The target is a four helix bundle protein from Prevotellaceae.

Target sequence: MNDFYYKKLDAYKIAKEFTIYVYSLIRKFPPFEQYALCDQLRRATVSVPSNIAEGMGRMAIKERVHFLEISYASMTEALCQLDISESLGYITLEELQNAEEISDRLGRVMSGLRKSLNDKLNINQG

Starting antibody Fv, with VH and VL each numbered sequentially: VH: EVQLVQSGAEVKKPGSSVKVSCKASGGKFDIYQINWVRQAPGQGLEWMGGITLISDTTNYAQKFQGRVTITADESTSTAYMELSSLRSEDTAVYFCARSEYPPSSRFEIWGQGTMVTVSS VL: QSVLTQPPSASGTPGLRVTISCSGSSSNIGRSYVNWYQHLPGTAPKLLIHSNRRPNSGVPDRFSGSKSGTSASLAISGLQSEDEADYYCAARDRDTPSVVFGGGTKLTVL

Backbone model:
């Protein structure tokens, strides 16, 4: 039994960190949001690590890059929803800033991974 | 009951390295941050760095960047701080401290401290 | 030298109130919770106040905190002789993800 290598990726570890943090915030949202904003936020948030893991299970480098880009977009969607949540008073400014700091680290790591994968495509085209 | 137990006092020569351990008992190790704070004689508390265990993400104070390495071993619930190129001004009590996730300055549980003396 | 500025000493009379100030910047106190620590020499620091104003578990309610803009304050009412200690404020710096402490305030109870 081999370890799933996506678990060793920094991108996956930080995405997991992001997911756990956002879920801790969602528990504090008002009940009427649980099937509205919270549902959307949970979906966007879980998509971040899920797409990293799915992409790394693909053999084609272009597919790996594609799923990484979906993950990045999901992170942006979650951040947008958190920004709205802060404006509505569901989370504090400090809580929003914590999420933004995790996502900044995650975004840098995902961008580096994407560049590494694209460099492999360029080498193979030469 | 959660406790942080640090390794014993050390006497080191300038230019050498020291590695202090911080063993946690109780609770789930991987959902916490471990931070390292020192206090030199007659000085205040100084944050050196920390590790977010869930992602293995480290942050270091700029003053110690390049000399400090913080690691953790989840299997033994132990964090480590290694400080290299020791100088006499590194003589201090070194504390580990635990914060709940997310990263913050809220250190709820502290180790007992480890005296490190750097002398010729 | 400390990033957060505290008076190096403070004194108060038993039974009365004393305050200890902590001044920072928009990158730390302005965007992060302030926590306060009590430190007795020879022991580990003890978390006293968290989240700007909340006493930690087991801390008497005569300890309180506040924050306004880039400054914070620790207040101790009903001052007692055992309150003699060093007090430190701390905050996260968001520009250089780090934790910063104040220089400490030695409180004397007269």
């Amino acid at each position: 039994m081999n370890d799933f290598y996506y678990k060793k990726l920094d991108a996956y570890k930080i995405a997991k960190e992001f997911t756990i943090y956002v879920y801790s915030l969602i528990r504090k949202f008002p009940p009427f949001e649980q099937y509205a904003l919270c549902d959307q936020l949970r979906r966007a948030t879980v998509s971040v690590p899920s797409n990293i893991a799915e992409g790394m299970g693909r053999m084609a480098i272009k597919e790996r890059v594609h799923f990484l880009e979906i993950s990045y977009a999901s992170m942006t969607e979650a951040l947008c929803q958190l920004d709205i949540s802060e404006s509505l008073g569901y989370i504090t400014l400090e809580e929003l800033q914590n999420a933004e700091e995790i996502s900044d680290r995650l975004g840098r790591v995902m961008s580096g991974l994407r560049k590494s994968l694209n460099d492999k495509l360029n080498i193979n085209q030469g | 009951e959660v406790q942080l137990v640090q390794s014993g006092a050390e006497v080191k020569k300038p230019g050498s390295s020291v590695k202090v351990s911080c063993k946690a008992s109780g609770g789930k190790f991987d959902i916490y941050q471990i931070n390292w704070v020192r206090q030199a004689p007659g000085q205040g508390l100084e944050w050196m760095g920390g590790i977010t265990l869930i992602s293995d993400t480290t942050n270091y104070a700029q003053k110690f960047q390049g000399r400090v390495t913080i690691t953790a071993d989840e299997s033994t619930s132990t964090a480590y701080m290694e400080l290299s190129s020791l100088r006499s001004e590194d003589t201090a009590v070194y504390f580990c401290a635990r914060s709940e996730y997310p990263p913050s300055s809220r250190f709820e549980i502290w180790g007992q401290g480890t005296m490190v003396t750097v002398s010729s | 030298q400390s990033v957060l500025t505290q008076p190096p000493s403070a004194s108060g009379t038993p039974g009365l109130r004393v305050t200890i100030s902590c001044s920072g910047s928009s990158s730390n106190i302005g965007r992060s919770y302030v926590n306060w620590y009590q430190h007795l020499p020879g022991t580990a620091p003890k978390l006293l106040i968290h989240s700007n104003r909340r006493p930690n578990s087991g801390v008497p309610d005569r300890f309180s905190g506040s924050k306004s803009g880039t400054s914070a304050s620790l207040a101790i009412s009903g001052l007692q002789s055992e309150d003699e200690a060093d007090y430190y404020c701390a905050a996260r710096d968001r520009d250089t993800p780090s934790v910063v402490f104040g220089g400490g305030t030695k409180l004397t109870v007269l």

Nothing here is measured in a lab: the structures are predicted, and each outcome reflects how a model rates the interface.

The first candidate changes VH proline 102 to arginine and VL tyrosine 33 to arginine, and it scores far below the starting design. Originally, VH Pro102 rests against target Tyr21 and Asn98, while VL Tyr33 lies against target Glu94 and makes a backbone hydrogen bond with it. The model cannot place the variant reliably. Long, charged side chains may be poor substitutes for these two rings, but their effects cannot be separated. The starting design remains the parent.

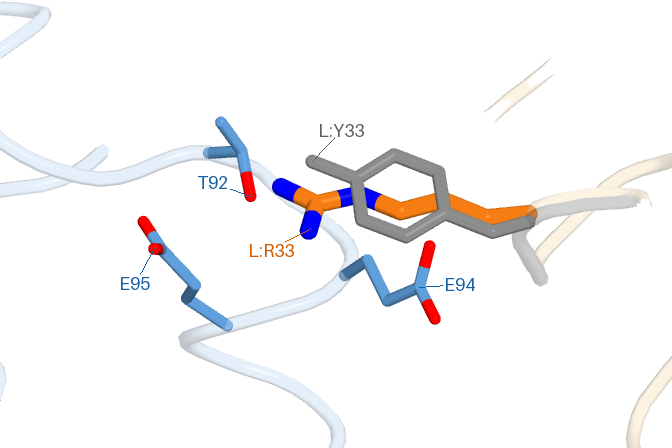
VL tyrosine 33 to arginine, overlaid on the parent's pose, with the old side chain gray, the new one orange, and target Thr92, Glu94 and Glu95 blue. These views use one predicted model apiece and draw its polar contacts as dashes; the text follows the consensus of the predictions, so the two can differ.

Changing VH serine 55 to aspartate and VL arginine 31 to leucine makes predicted binding much weaker. VH Ser55, in CDR-H2, fits against target Lys13, Ile14 and Glu17 and hydrogen bonds to that glutamate, whereas VL Arg31 only grazes target Glu94 and Gln97. No dependable pose emerges, but repulsion between the new aspartate and target Glu17 is a plausible cause.

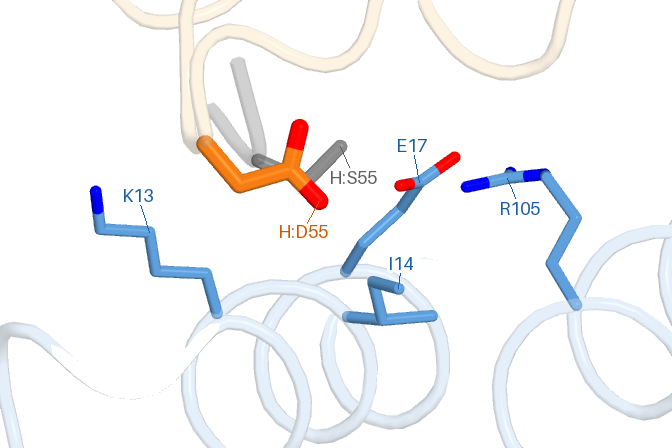
VH serine 55 to aspartate, overlaid on the parent's pose near target Lys13, Ile14, Glu17 and Arg105.

With VH serine 104 to proline and VL proline 97 to lysine, predicted affinity increases. Neither CDR3 position holds a consistent target contact before or after, although VH Ile54 gains packing against target Lys16. The contacts offer little explanation; adding one proline and removing another may alter how the loops sit. This candidate becomes the parent.

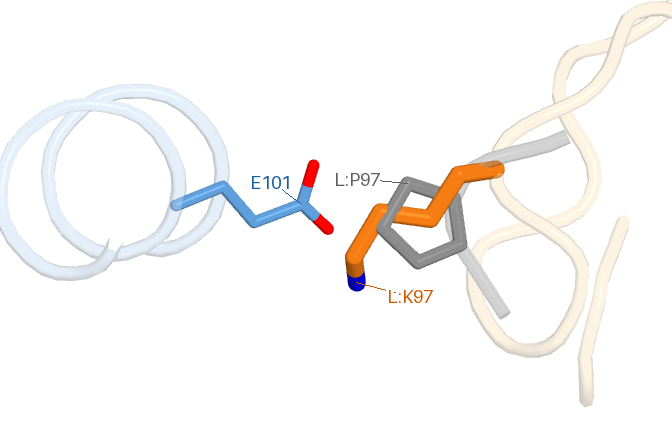
VL proline 97 to lysine, shown with target Glu101.

Next come VH isoleucine 31 to leucine and VH tyrosine 101 to leucine, which give a better predicted binder. In the starting design VH Tyr101 contacts target Glu17, Tyr21 and Ile102, but in the parent neither it nor VH Ile31 engages steadily. VH Leu31 now brushes target Ile20, and VH Leu101 lightly meets target Glu17, Ile20 and Tyr21. Leucine may suit this partly hydrophobic patch, though the contacts are slight. Both changes carry forward.

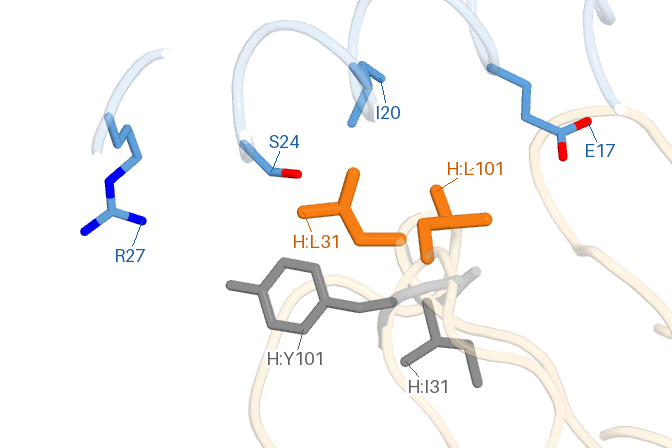
VH tyrosine 101 to leucine and VH isoleucine 31 to leucine, with target Glu17, Ile20, Ser24 and Arg27.

The pairing of VH leucine 31 to aspartate with VH aspartate 56 to alanine is expected to reduce affinity. VH Asp31 still skims target Ile20, but now sets a charge beside a nonpolar side chain. VH Ala56 cannot form the salt bridge that the aspartate makes with target Lys13. Either could account for the loss, and neither is kept.

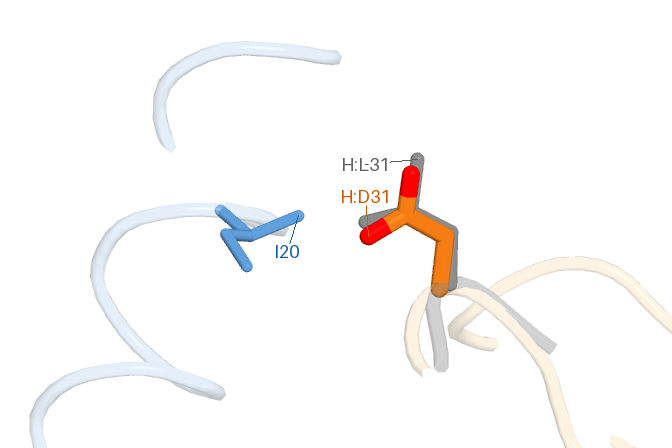
VH leucine 31 to aspartate, beside target Ile20.

Another candidate combines VH proline 103 to phenylalanine, VH proline 104 to valine, VL arginine 92 to lysine and VL arginine 94 to proline. It scores far below the parent. The two VH prolines have little contact with the target, but both CDR-L3 arginines form salt bridges with target Glu101, and VL Arg94 also hydrogen bonds to target Gln97 and Asn98. Proline cannot supply those bonds, which makes it a likely contributor, although the variant's pose is too uncertain to show this.

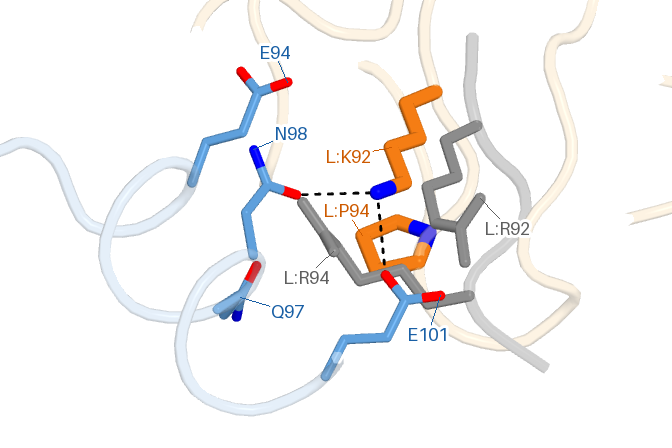
VL arginine 94 to proline and VL arginine 92 to lysine, with target Glu94, Gln97, Asn98 and Glu101.

After VH threonine 57 to isoleucine and VL arginine 92 to serine, predicted affinity decreases sharply. VH Ile57 lies against target Ile14 and Arg105 but lacks threonine's hydrogen bond to that arginine. The short VL Ser92 loses the salt bridge to target Glu101. Nearby packing also goes, between VH Thr52 and target Glu17 and between VH Ser55 and target Ile14 and Glu17. Removing a polar anchor from each chain may loosen the whole fit.

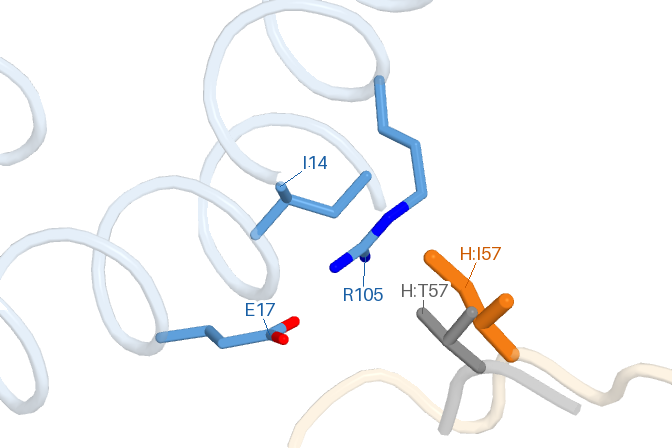
VH threonine 57 to isoleucine, among target Ile14, Glu17 and Arg105.

Together, VH leucine 31 to tyrosine, VH isoleucine 54 to arginine, VH proline 103 to phenylalanine and VL arginine 94 to valine make a much poorer predicted binder. In the parent, VH Ile54 nestles against target Lys16, Glu17 and Ile20, where arginine would add length and a charge near the lysine. Valine cannot reproduce the polar bonds of VL Arg94, and the two aromatic rings add bulk at positions that touch only lightly. Without a reliable pose, these remain possible causes.

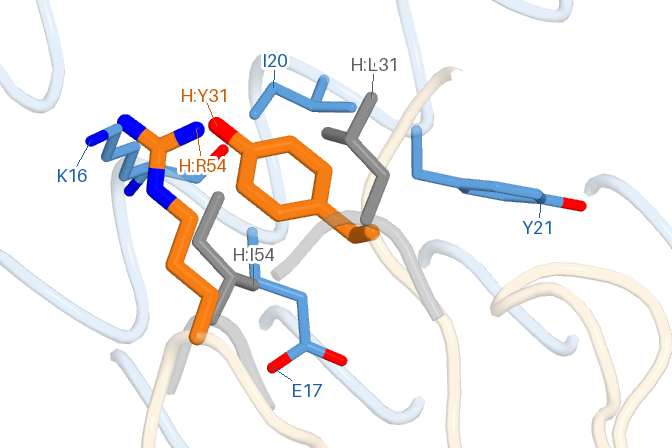
VH isoleucine 54 to arginine and VH leucine 31 to tyrosine, overlaid on the parent's pose by target Lys16, Glu17, Ile20 and Tyr21.

A candidate with VH threonine 57 to serine and VL arginine 92 to tyrosine scores about level with the parent. VH Ser57 keeps the hydrogen bond to target Arg105, and VL Tyr92 replaces the salt bridge to target Glu101 with a hydrogen bond and packing. Set against the earlier isoleucine and serine pair, this suggests that reaching these partners with a polar group matters more than the exact residue. The parent stays unchanged.

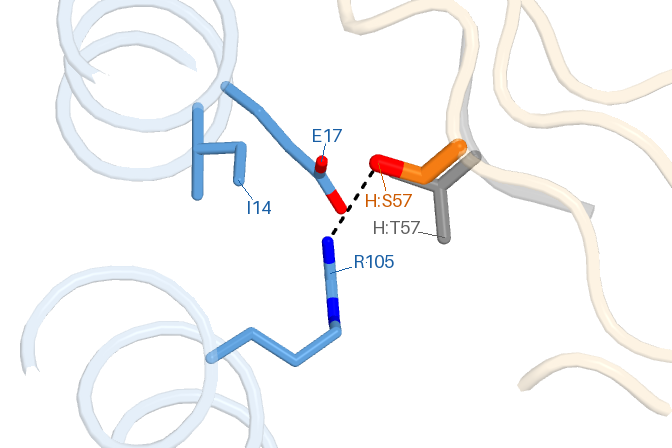
VH threonine 57 to serine, with target Ile14, Glu17 and Arg105.

Four VH changes follow: leucine 31 to isoleucine, proline 102 to phenylalanine, proline 103 to asparagine and glutamate 108 to aspartate. Predicted binding is far weaker. Of the residues replaced, only VH Pro102 makes substantial contact, with target Tyr21, Asn98 and Ile102. VH Leu31 and Pro103 touch lightly, and VH Glu108 has no lasting contact. The model finds no convincing placement, so this candidate alone cannot locate the cause.

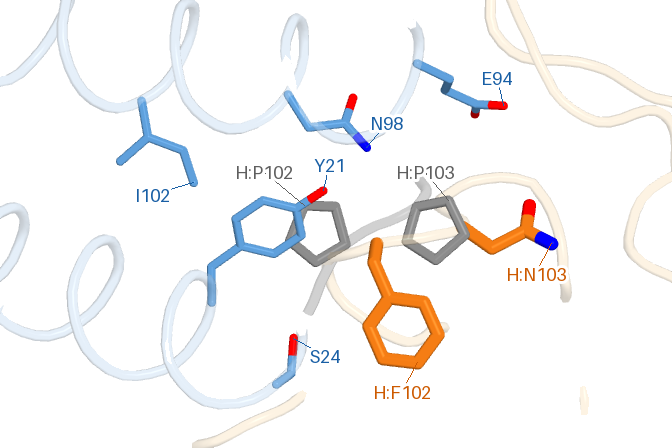
VH proline 102 to phenylalanine and VH proline 103 to asparagine, with target Tyr21, Ser24, Glu94, Asn98 and Ile102.

With VH aspartate 56 to leucine and VH proline 102 to leucine, the design scores below the parent. VH Leu56 trades the salt bridge to target Lys13 for a glancing contact. VH Leu102 still meets target Tyr21 but no longer reaches Asn98 or Ile102 on the target. Both changes thin the interface, and either may contribute.

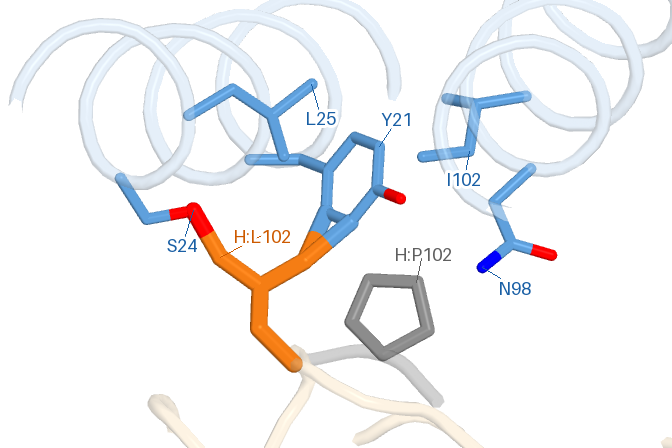
VH proline 102 to leucine, with target Tyr21, Ser24, Leu25, Asn98 and Ile102.

The combination of VH isoleucine 54 to glutamine, VH leucine 101 to isoleucine, VH proline 104 to methionine and VL tyrosine 33 to aspartate is expected to reduce affinity greatly. VH Gln54 keeps the same neighbors but brings a polar amide near target Ile20. VH Ile101 settles against target Glu17, giving up light contact with target Ile20 and Tyr21, while VH Met104 just reaches target Glu94 and Asn98. VL Asp33 loses a hydrogen bond to target Thr92 and retains the contacts with target Glu94, now with like charges close together. A poorer match to the hydrophobic patch is one possible reason, but no change is isolated.

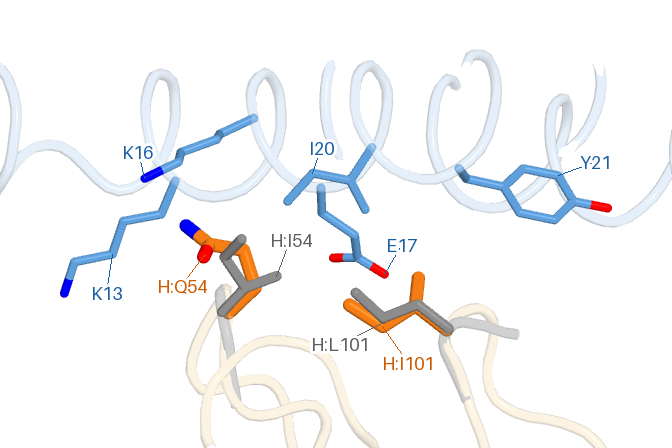
VH isoleucine 54 to glutamine and VH leucine 101 to isoleucine, with target Lys13, Lys16, Glu17, Ile20 and Tyr21.

Changing VH leucine 31 to methionine, VL tyrosine 33 to leucine, VL arginine 92 to lysine and VL arginine 94 to lysine yields a far poorer predicted binder. The three VL positions supply the parent's polar bonds to target Thr92, Glu94, Gln97, Asn98 and Glu101. Lysine preserves charge but lacks arginine's broad guanidinium group, which can bond to several partners at once. That may matter here, though the pose is unresolved and the other changes could share the blame.

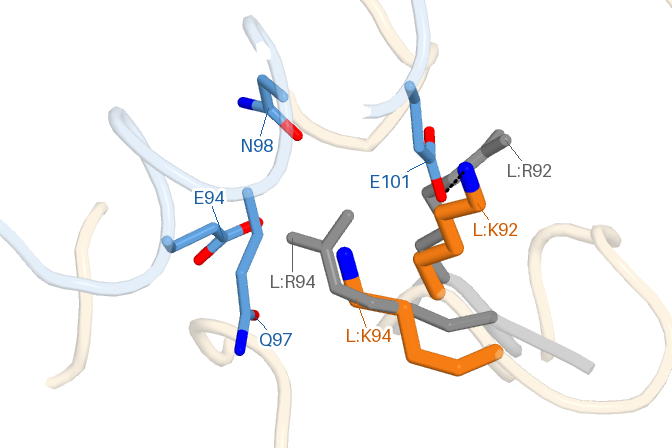
VL arginine 94 to lysine and VL arginine 92 to lysine, with target Glu94, Gln97, Asn98 and Glu101.

When VH serine 55 to lysine accompanies VL arginine 94 to lysine, predicted affinity decreases steeply. There is again no trustworthy pose. Lysine may be too large for the serine's place against target Lys13, Ile14 and Glu17, or unable to link target Gln97, Asn98 and Glu101 as VL Arg94 does. Every replacement at either position so far comes with a large predicted loss, always alongside other changes.

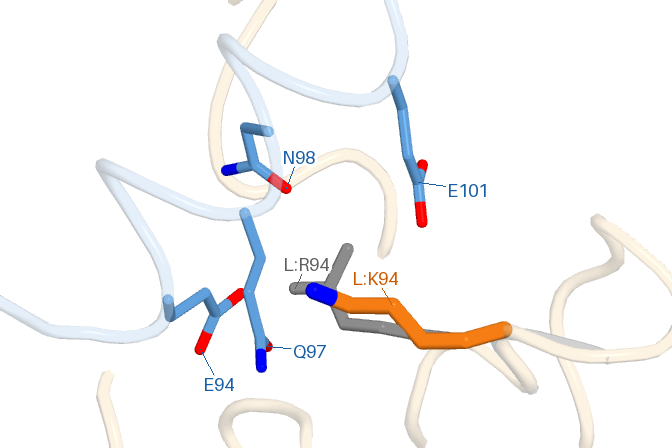
VL arginine 94 to lysine, overlaid on the parent's pose near target Glu94, Gln97, Asn98 and Glu101.

VH proline 102 to phenylalanine and VH proline 103 to asparagine now appear as a pair, and predicted binding is essentially unchanged. VH Phe102 exchanges the proline's partners for target Ile20 and Ser24, and VH Asn103 makes no regular contact. VH Leu101 gains packing against target Glu17, while VL Arg94 loses its hydrogen bond to target Gln97. The earlier large loss with this pair therefore seems to require VH leucine 31 to isoleucine, VH glutamate 108 to aspartate or both, perhaps in combination with it. The parent is retained.

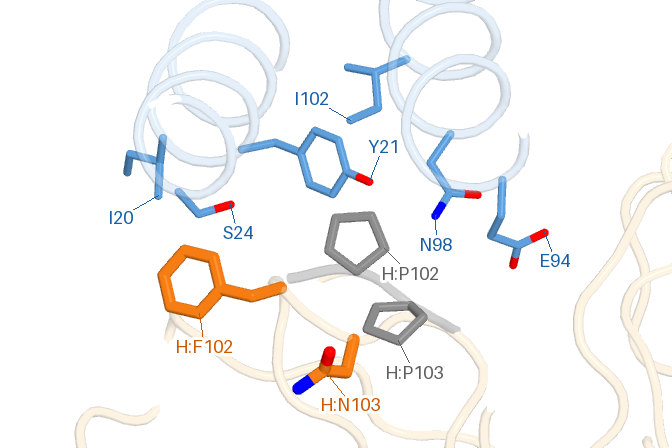
VH proline 102 to phenylalanine and VH proline 103 to asparagine, with target Ile20, Tyr21, Ser24 and Asn98.

A candidate carrying VH lysine 28 to asparagine, VH aspartate 30 to glutamate, VH proline 103 to asparagine and VL tyrosine 33 to aspartate scores far above the parent. Neither asparagine contacts the target steadily, and VH Glu30 only grazes target Lys16, albeit with a complementary charge. The clearest gains are at unchanged residues: VH Leu101 now packs against target Tyr21, and VH Pro102 adds a backbone hydrogen bond to that tyrosine and contact with target Leu25. A better seated CDR-H3 may explain the result, but no single change earns the credit.

The gain comes even though VH Asp56 loses its salt bridge to target Lys13, and VL Asp33 gives up the bond to target Thr92 and sits by the like charge of target Glu94. Since VL Asp33 also appears in a much poorer predicted binder, it seems tolerated, with no proven benefit. All four changes are kept.

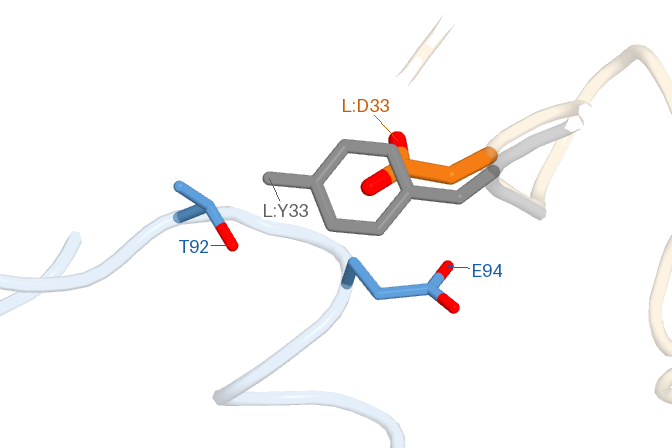
VL tyrosine 33 to aspartate, with target Thr92 and Glu94.

This last candidate is the best overall, with a confidently modelled interface and much stronger predicted binding than the start. It carries Asn28, Glu30, Leu31, Leu101, Asn103 and Pro104 in VH, and Asp33 and Lys97 in VL. In this complex, VH Pro104 rests against target Asn98 and VL Lys97 against target Glu101.

Final sequence: VH: EVQLVQSGAEVKKPGSSVKVSCKASGGNFELYQINWVRQAPGQGLEWMGGITLISDTTNYAQKFQGRVTITADESTSTAYMELSSLRSEDTAVYFCARSELPNPSRFEIWGQGTMVTVSS VL: QSVLTQPPSASGTPGLRVTISCSGSSSNIGRSDVNWYQHLPGTAPKLLIHSNRRPNSGVPDRFSGSKSGTSASLAISGLQSEDEADYYCAARDRDTKSVVFGGGTKLTVL

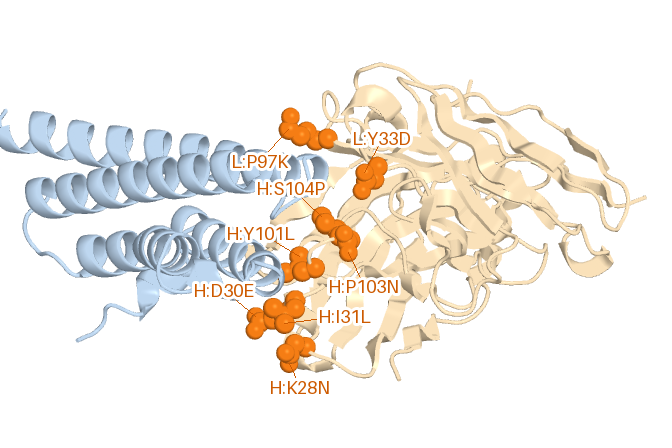
The whole final complex, with the target pale blue, the binder pale orange and side chains that differ from the start as orange spheres.

The predictions favor a binder that covers target Ile20, Tyr21 and Leu25 with nonpolar side chains, here VH Leu31, Ile54, Leu101 and Pro102. Phenylalanine at VH 102 can be accommodated, without an evident gain. Beside this patch, they favor small hydroxyl residues: serine at VH 55 for target Glu17, and threonine or serine at VH 57 for target Arg105. In VL, they favor Arg94 to engage target Glu94, Gln97, Asn98 and Glu101, and a long hydrogen bond donor at position 92, arginine or tyrosine, to reach target Glu101.

The changes to avoid, on these predictions, are charged residues at VH 55, polar or charged residues at VH 54, any replacement of VL Arg94, and losing the polar bonds at VH 57 and VL 92 together. Each caution is an inference from changes made in groups. The salt bridge from VH Asp56 and the ring at VL 33 appear dispensable in the final setting, and the predicted gains come mostly from changing loop positions with little direct contact while leaving the main anchors in place.